Designing a minibinder against pyocin activator protein PrtN

The target is PrtN from Pseudomonadota, a protein that activates production of the antibacterial proteins called pyocins.

Target sequence: MCPRPVDVCHSTALESYEVFEARLIRALGATVGGGGLSRALGYPTQDAFRKAHQRGRVPIATFEVRGRRGRFAMVVDIAAWLWRERDEHCRPSTTIRGGAP

Starting binder, 63 residues: PEVSEEEQEEMIRAFSEFLKKALKSPRYREYIPEAKRLFYAGLNNKEKYEAFMRLIRRMAAAQ

Predicted starting complex, target first:
């Protein structure tokens, strides 16, 4: 199942990428794992995330950390992915920012 | 030689502090792509771990 960050369109329409990324780093830190990671990517459960990972469907790089359970991702990669998803889903053409809310 | 648990935890801490400084410093922000690349490579590669830590130390010393 591919995550869908639709809510990003409503909350970040006027932000720069740097401001958006900074907000995510403040909210999530440098790395995030477990339930925080699955939620950030839009999976309904950690099990859904694990299945997507096994099938090669997770859209960003993830890694394991020795002595910790589950998988982790860099928050800066989550920010970049969410920004791209916002751009592709909310602005499929070059005129959306100029013509629609 | 593999990167130890302690070394991975060290990198996580260092990356966290680096990112906190990058929120306030364009100089640190400029290096996020390089730091990220070295962090990811350094999780399982001792030479890349050392390169990551050298970058972190260089950034701290240059303030």
């Amino acid at each position: 199942m591919c995550p869908r960050p639709v809510d990003v369109c409503h909350s970040t329409a006027l932000e720069s990428y740097e401001v958006f990324e900074a907000r995510l780093i403040r909210a999530l830190g440098a790395t995030v794992g477990g339930g925080g990671l699955s939620r950030a990517l839009g999976y309904p459960t950690q099990d859904a995330f694990r299945k997507a990972h096994q099938r090669g469907r997770v859209p960003i790089a993830t890694f394991e950390v020795r002595g910790r359970r589950g998988r982790f991702a860099m928050v800066v990669d989550i920010a970049a992915w969410l920004w791209r998803e916002r751009d592709e889903h909310c602005r499929p053409s070059t005129t959306i920012r100029g013509g629609a809310p | 030689p593999e990167v130890s648990e302690e070394e991975q935890e060290e990198m996580i801490r260092a990356f966290s502090e680096f990112l906190k400084k990058a929120l306030k410093s364009p100089r640190y922000r400029e290096y996020i792509p390089e730091a990220k690349r070295l962090f990811y490579a350094g999780l399982n590669n001792k030479e890349k771990y050392e390169a990551f830590m050298r970058l972190i130390r260089r950034m701290a010393a240059a303030q």

The site on the target has a helical side carrying E18, E21, A22, I25 and R26, a largely hydrophobic middle around F63, M74 and V76 with acidic D77 alongside, and a loop bearing V65, R66 and R68. The binder meets it with two helices and a short N-terminal loop. Each candidate makes one or more replacements in the working design, the best binder so far, and is compared with it. However plausible they look, all the structures and binding effects here are computed, not measured.

1. What happens when L23F puts an aromatic ring in the binder's first helix? Result: The candidate scores below the starting design. Leucine rests against target A22, I25 and R26, whereas phenylalanine keeps A22 and trades the others for target V19. The ring may fit this helical surface less well, and L23 stays.

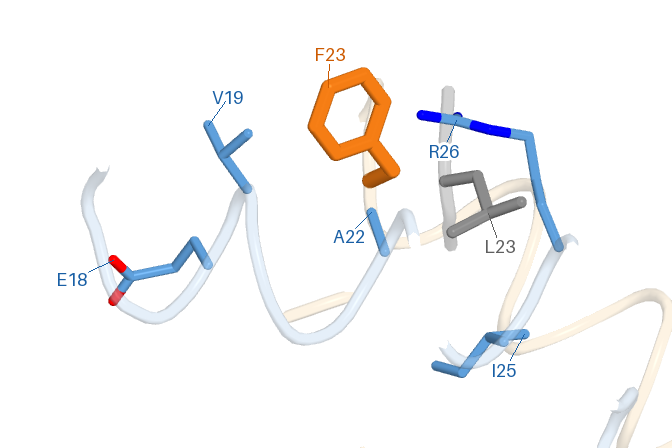
L23F is shown near target E18, V19, A22, I25 and R26, with the old side chain gray, the new one orange and target residues blue. Dashes in these pictures mark polar contacts in a single prediction; the description keeps to bonds found in a majority of the models.

2. What about a still larger ring, L23W? Result: The modelled interaction is essentially unchanged. Tryptophan touches only target A22, but binder S16 gains a hydrogen bond to the backbone of target A30, which may offset the lost packing. Size alone evidently does not decide the outcome here. The working design keeps leucine.

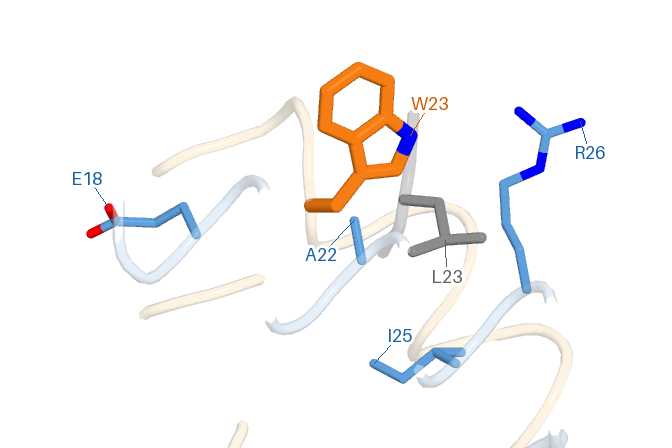
L23W is shown with target E18, A22, I25 and R26.

3. How does E5L, near the start of the first helix, fare? Result: It is strongly disfavored by the calculation. Glutamate lies against target R66, and with leucine the binder can no longer be placed reliably. A polar side chain probably suits this spot beside a charged arginine better than a hydrocarbon does.

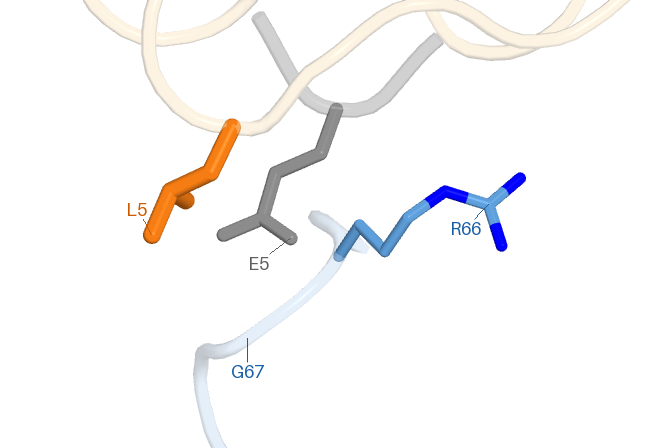
E5L is shown beside target R66 and G67.

4. What follows from combining E2Q, I12Y and L19F? Result: The candidate scores far below the working design. Originally, binder E2 forms a salt bridge with target R66, I12 meets target V65, and L19 sits against target I25, A30 and V76. The variant has no dependable bound arrangement. Lost charge or crowding by the rings could be responsible, but their effects cannot be separated.

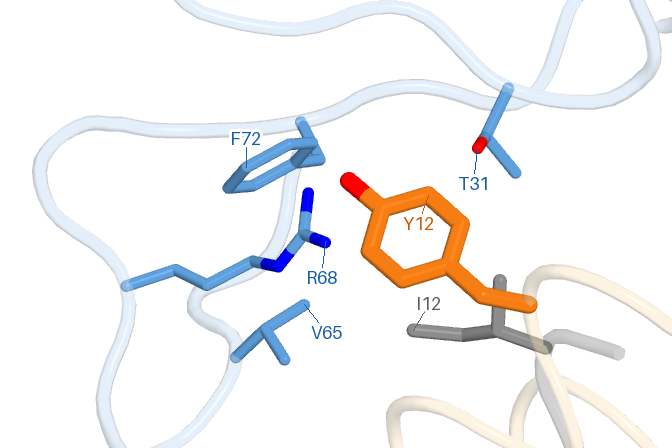
I12Y is shown with target T31, V65, R68 and F72.

5. And if E5N, L19D and F39Y come together? Result: The set is expected to hurt binding greatly. Binder E5 normally touches target R66, while L19 and F39 cover hydrophobic surface, the latter at target F63 and M74. Where the variant sits is uncertain. Burying aspartate in place of leucine is a plausible cost, though this candidate does not isolate it.

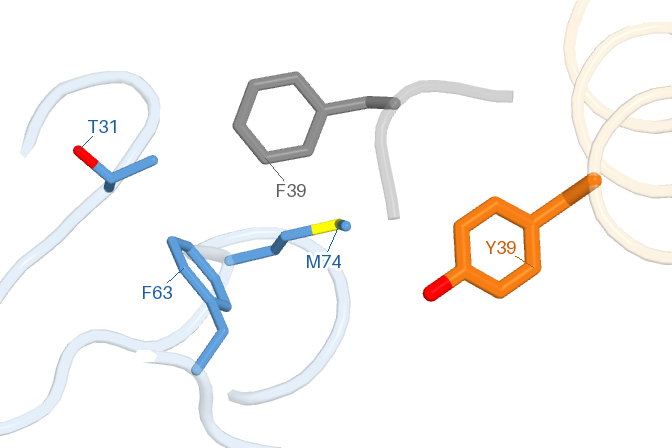
F39Y is shown with target T31, F63 and M74, with the variant laid onto the earlier design's pose.

6. What does A41L do in the second helix? Result: The modelled interaction gets much stronger. Neither alanine nor leucine makes steady contact with the target, so the contacts do not explain the gain. The larger side chain might improve packing within the binder and steady its helices. A41L enters the working design.

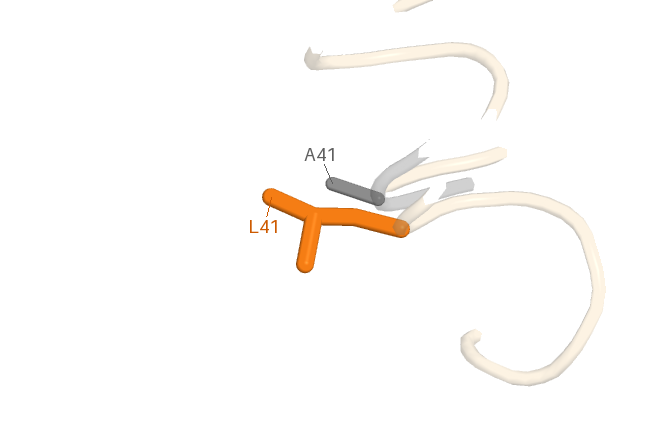
A41L is shown with no target residue close enough to be drawn.

7. How does the complex respond to R29Y, also in the second helix? Result: The replacement is predicted to destabilize it severely. In the working design, arginine leans on target E18 and forms a salt bridge with target E21. Tyrosine still reaches E18 but offers E21 only a neutral hydrogen bond. This acidic patch appears to prefer a positive partner, and R29 stays.

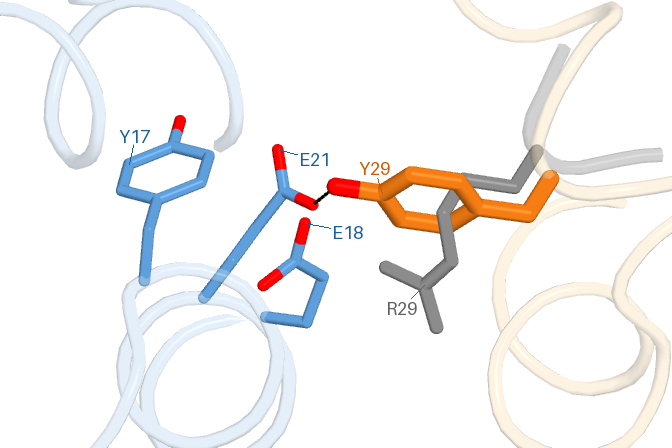
R29Y is shown with target Y17, E18 and E21.

8. What if binder position 5 becomes small and polar, with E5S? Result: The candidate scores about level with the working design and is not adopted. Serine preserves the contact with target R66 and adds a hydrogen bond to its backbone. Set beside E5L, this suggests that polarity matters more here than negative charge.

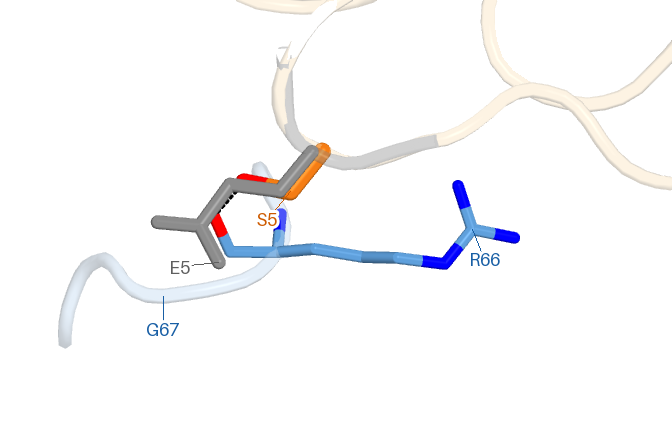
E5S is shown beside target R66 and G67.

9. Where do S4E, Q8E and L43F together lead? Result: The calculation heavily disfavors them. Binder S4 only grazes target R66, but Q8 lies along that arginine and hydrogen-bonds to its backbone, and binder L43 meets target F63. No trustworthy placement emerges for the variant. Adding acids near a basic loop is thus no guarantee of a gain, although the larger ring may also be at fault.

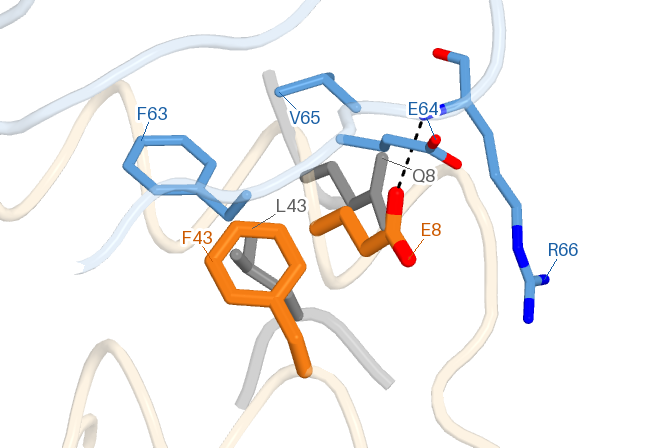
Q8E and L43F are shown with target F63, E64, V65 and R66.

10. What comes of removing a side chain with I12G? Result: The modelled interaction gets much weaker. Isoleucine makes a hydrophobic contact with target V65, while glycine holds no steady contact at all. Glycine also tends to loosen helices, so both the interface and the binder's fold may suffer.

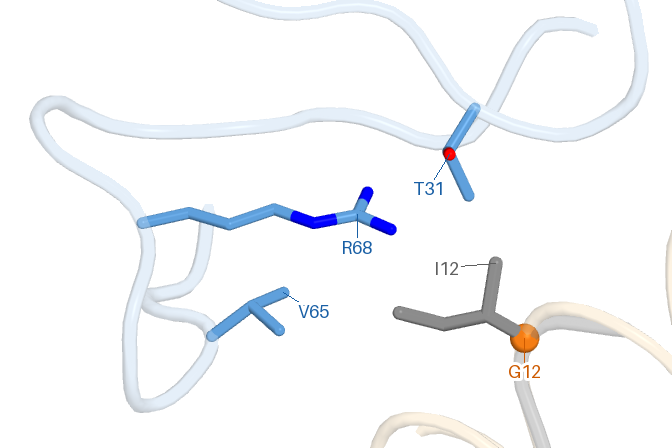
I12G is shown with target T31, V65 and R68.

11. How do E9L, F15I and R29K perform as a group? Result: They score far below the working design. At binder position 9, a salt bridge to target R68 becomes simple packing. I15 still meets target M74, but K29 only brushes target E18 and E21, losing arginine's salt bridge. Binder Y40 also loses touch with target A61. The missing charge pairs are likely contributors, though no single replacement can be blamed.

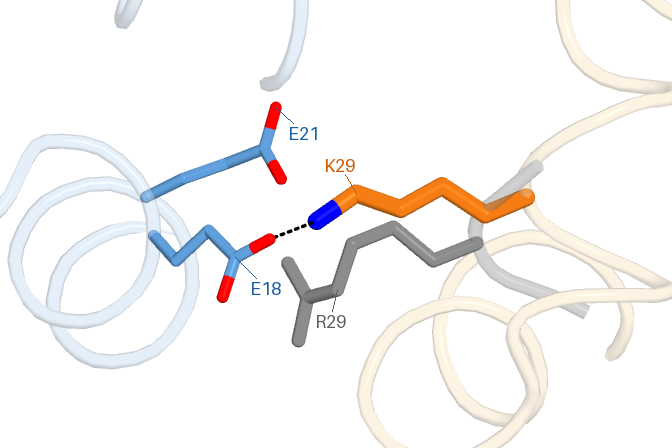
R29K is shown with target E18 and E21.

12. What is the effect of S16H, midway along the first helix? Result: It is favored by the calculation. Serine scarcely reaches target A30, whereas histidine settles against target G29 and A30. These small loop residues plausibly leave room that a ring can fill. S16H joins A41L in the working design.

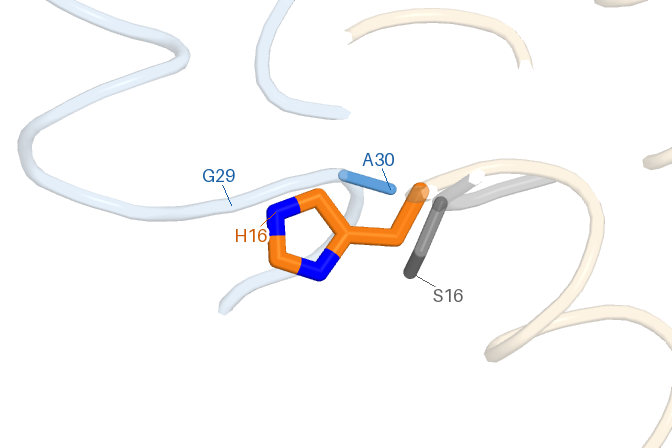
S16H is shown with target G29 and A30.

13. Does moving a side-chain branch, with I12L, change anything? Result: Predicted binding stays about the same. Leucine retains the contact with target V65 and also reaches target T31, without a clear benefit. Either aliphatic side chain seems to supply the bulk that glycine lacks. The working design keeps I12.

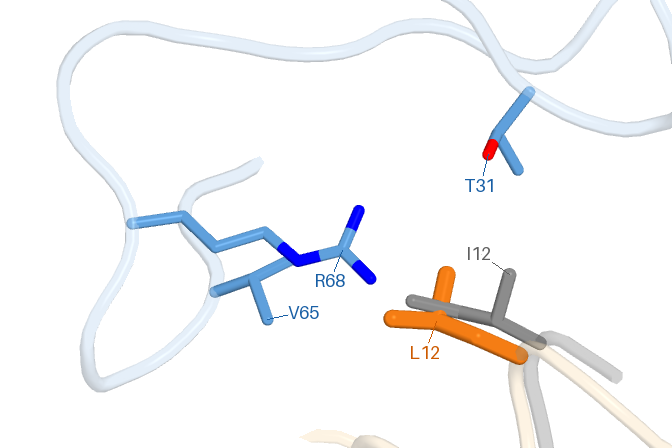
I12L is shown with target T31, V65 and R68.

14. What happens when N44D adds a negative charge to the second helix? Result: The calculation has no clear preference. Asparagine hydrogen-bonds to target R66, while aspartate makes no lasting target contact. Binder E2 also loses its salt bridge to that arginine, as binder P1 comes to rest against it. These shifts may balance out, and N44 is retained.

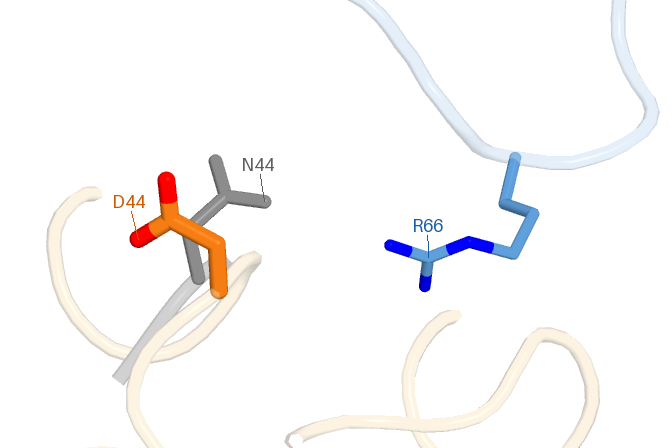
N44D is shown with target R66.

15. What about Q8Y, L23R and F39W at once? Result: The combination is predicted to destabilize the complex greatly. It alters the binder's contacts with target R66, with the target helix around I25, and with target T31, F63 and M74. Each new side chain is larger, so crowding is possible, but the bound structure is too uncertain to show a cause.

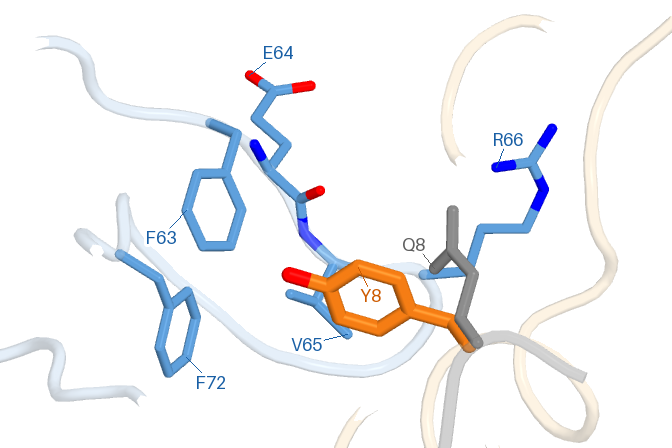
Q8Y is shown with target F63, E64, V65, R66 and F72, with the variant superimposed on the earlier design's pose.

16. How does the shorter side chain of L19A fare? Result: It is expected to hurt binding substantially. Leucine nestles against target I25, A30 and V76, while alanine only skims I25 and A30. Binder L23 also loses its contact with target R26. Alanine suits a helix well, so unfilled hydrophobic space is the likelier explanation.

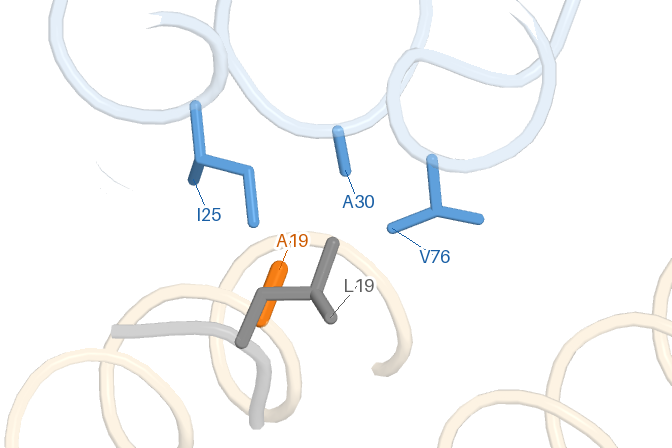
L19A is shown with target I25, A30 and V76.

17. What do E5Q, L19I and K20M do together? Result: The modelled interaction gets stronger. Binder Q5 stays against target R66, and I19 keeps target I25 and A30 but not V76. Binder M20 reaches target I25, where lysine had no steady contact. Elsewhere, binder F15 gains target T31 and H16 loses target G29. Broader hydrophobic cover of I25 may help, but the credit belongs to the set. All three replacements are carried forward.

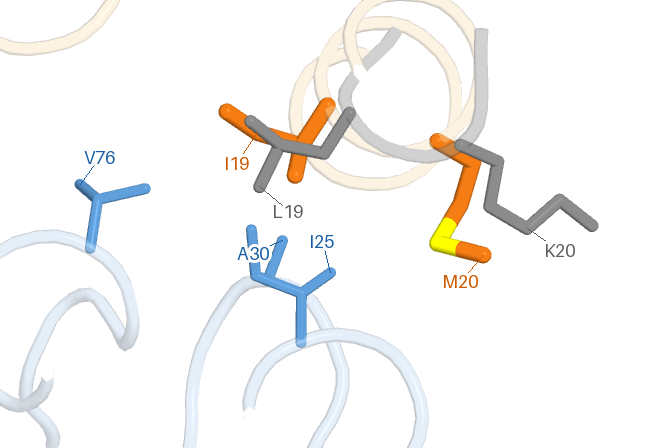
L19I and K20M are shown with target I25, A30 and V76.

18. With these new neighbours, how does L23F behave? Result: It scores far below the working design. Phenylalanine touches target E21, A22 and I25 but gives up leucine's contact with target R26. Binder R29 loses a salt bridge to target E18 and F39 loses target T31, although binder Y40 gains a hydrogen bond to target D77. The ring may be shifting the wider interface, and leucine stays.

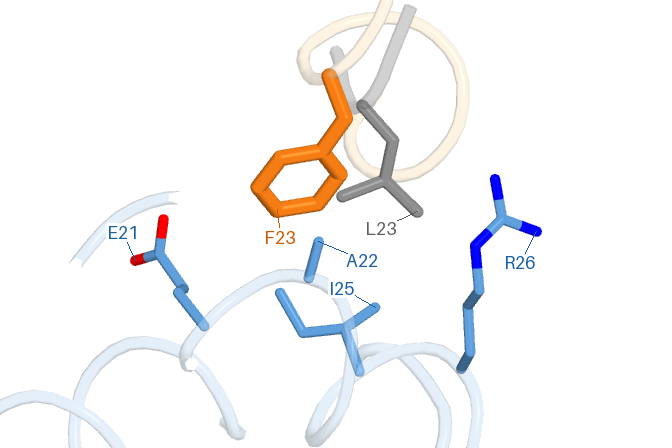
L23F is shown with target E21, A22, I25 and R26.

19. What if F15D exchanges a ring for an acid? Result: The calculation strongly disfavors it. Phenylalanine covers target A30, T31 and M74, and with aspartate no convincing complex is found. A short, charged side chain probably cannot replace that packing and is costly to shield from water. F15 is kept.

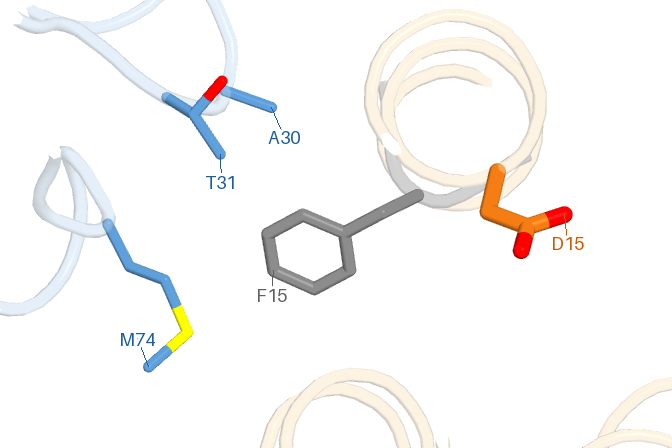
F15D is shown with target A30, T31 and M74, with the variant overlaid on the earlier design's pose.

The best design overall comes from candidate 17 and carries E5Q, S16H, L19I, K20M and A41L. It scores far above the start, and its interface is predicted with confidence.

Final sequence: PEVSQEEQEEMIRAFHEFIMKALKSPRYREYIPEAKRLFYLGLNNKEKYEAFMRLIRRMAAAQ

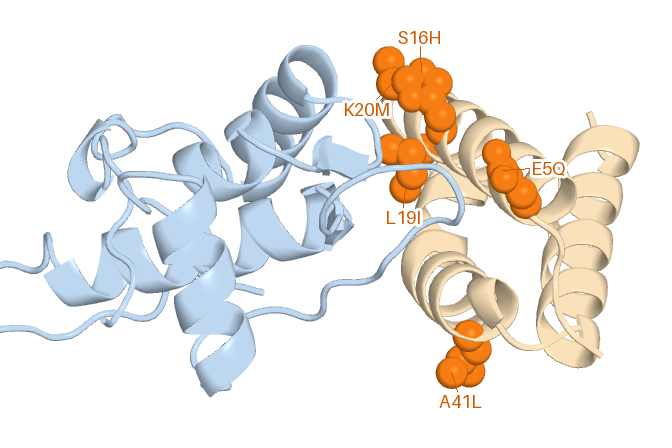
The whole final complex is shown with the target pale blue, the binder pale orange and the side chains that differ from the start as orange spheres.

What, then, does this target want? The predictions favor a well-filled hydrophobic face on the binder's first helix: isoleucine or leucine at 12 against target V65, phenylalanine at 15 against target M74, and a bulky aliphatic residue at 19 with leucine at 23 around target I25. Methionine at 20 is favored as part of a set. Histidine at 16 and leucine at 41 are each favored when introduced, though neither holds a steady target contact in the final model. Binder F39, Y40 and L43 cover the region around target F63, but none is tested alone.

Around this core, the predictions favor polar partners. Binder E2 and E9 pair with target R66 and R68, R29 with target E18 and E21, and K36 with target D77. Binder Q8 hydrogen-bonds to the backbone of target R66, beside a position 5 that appears to need polarity but not charge. The calculations argue against stripping bulk from binder positions 12 or 19, and against leucine at 5, aspartate at 15, phenylalanine at 23 or tyrosine at 29.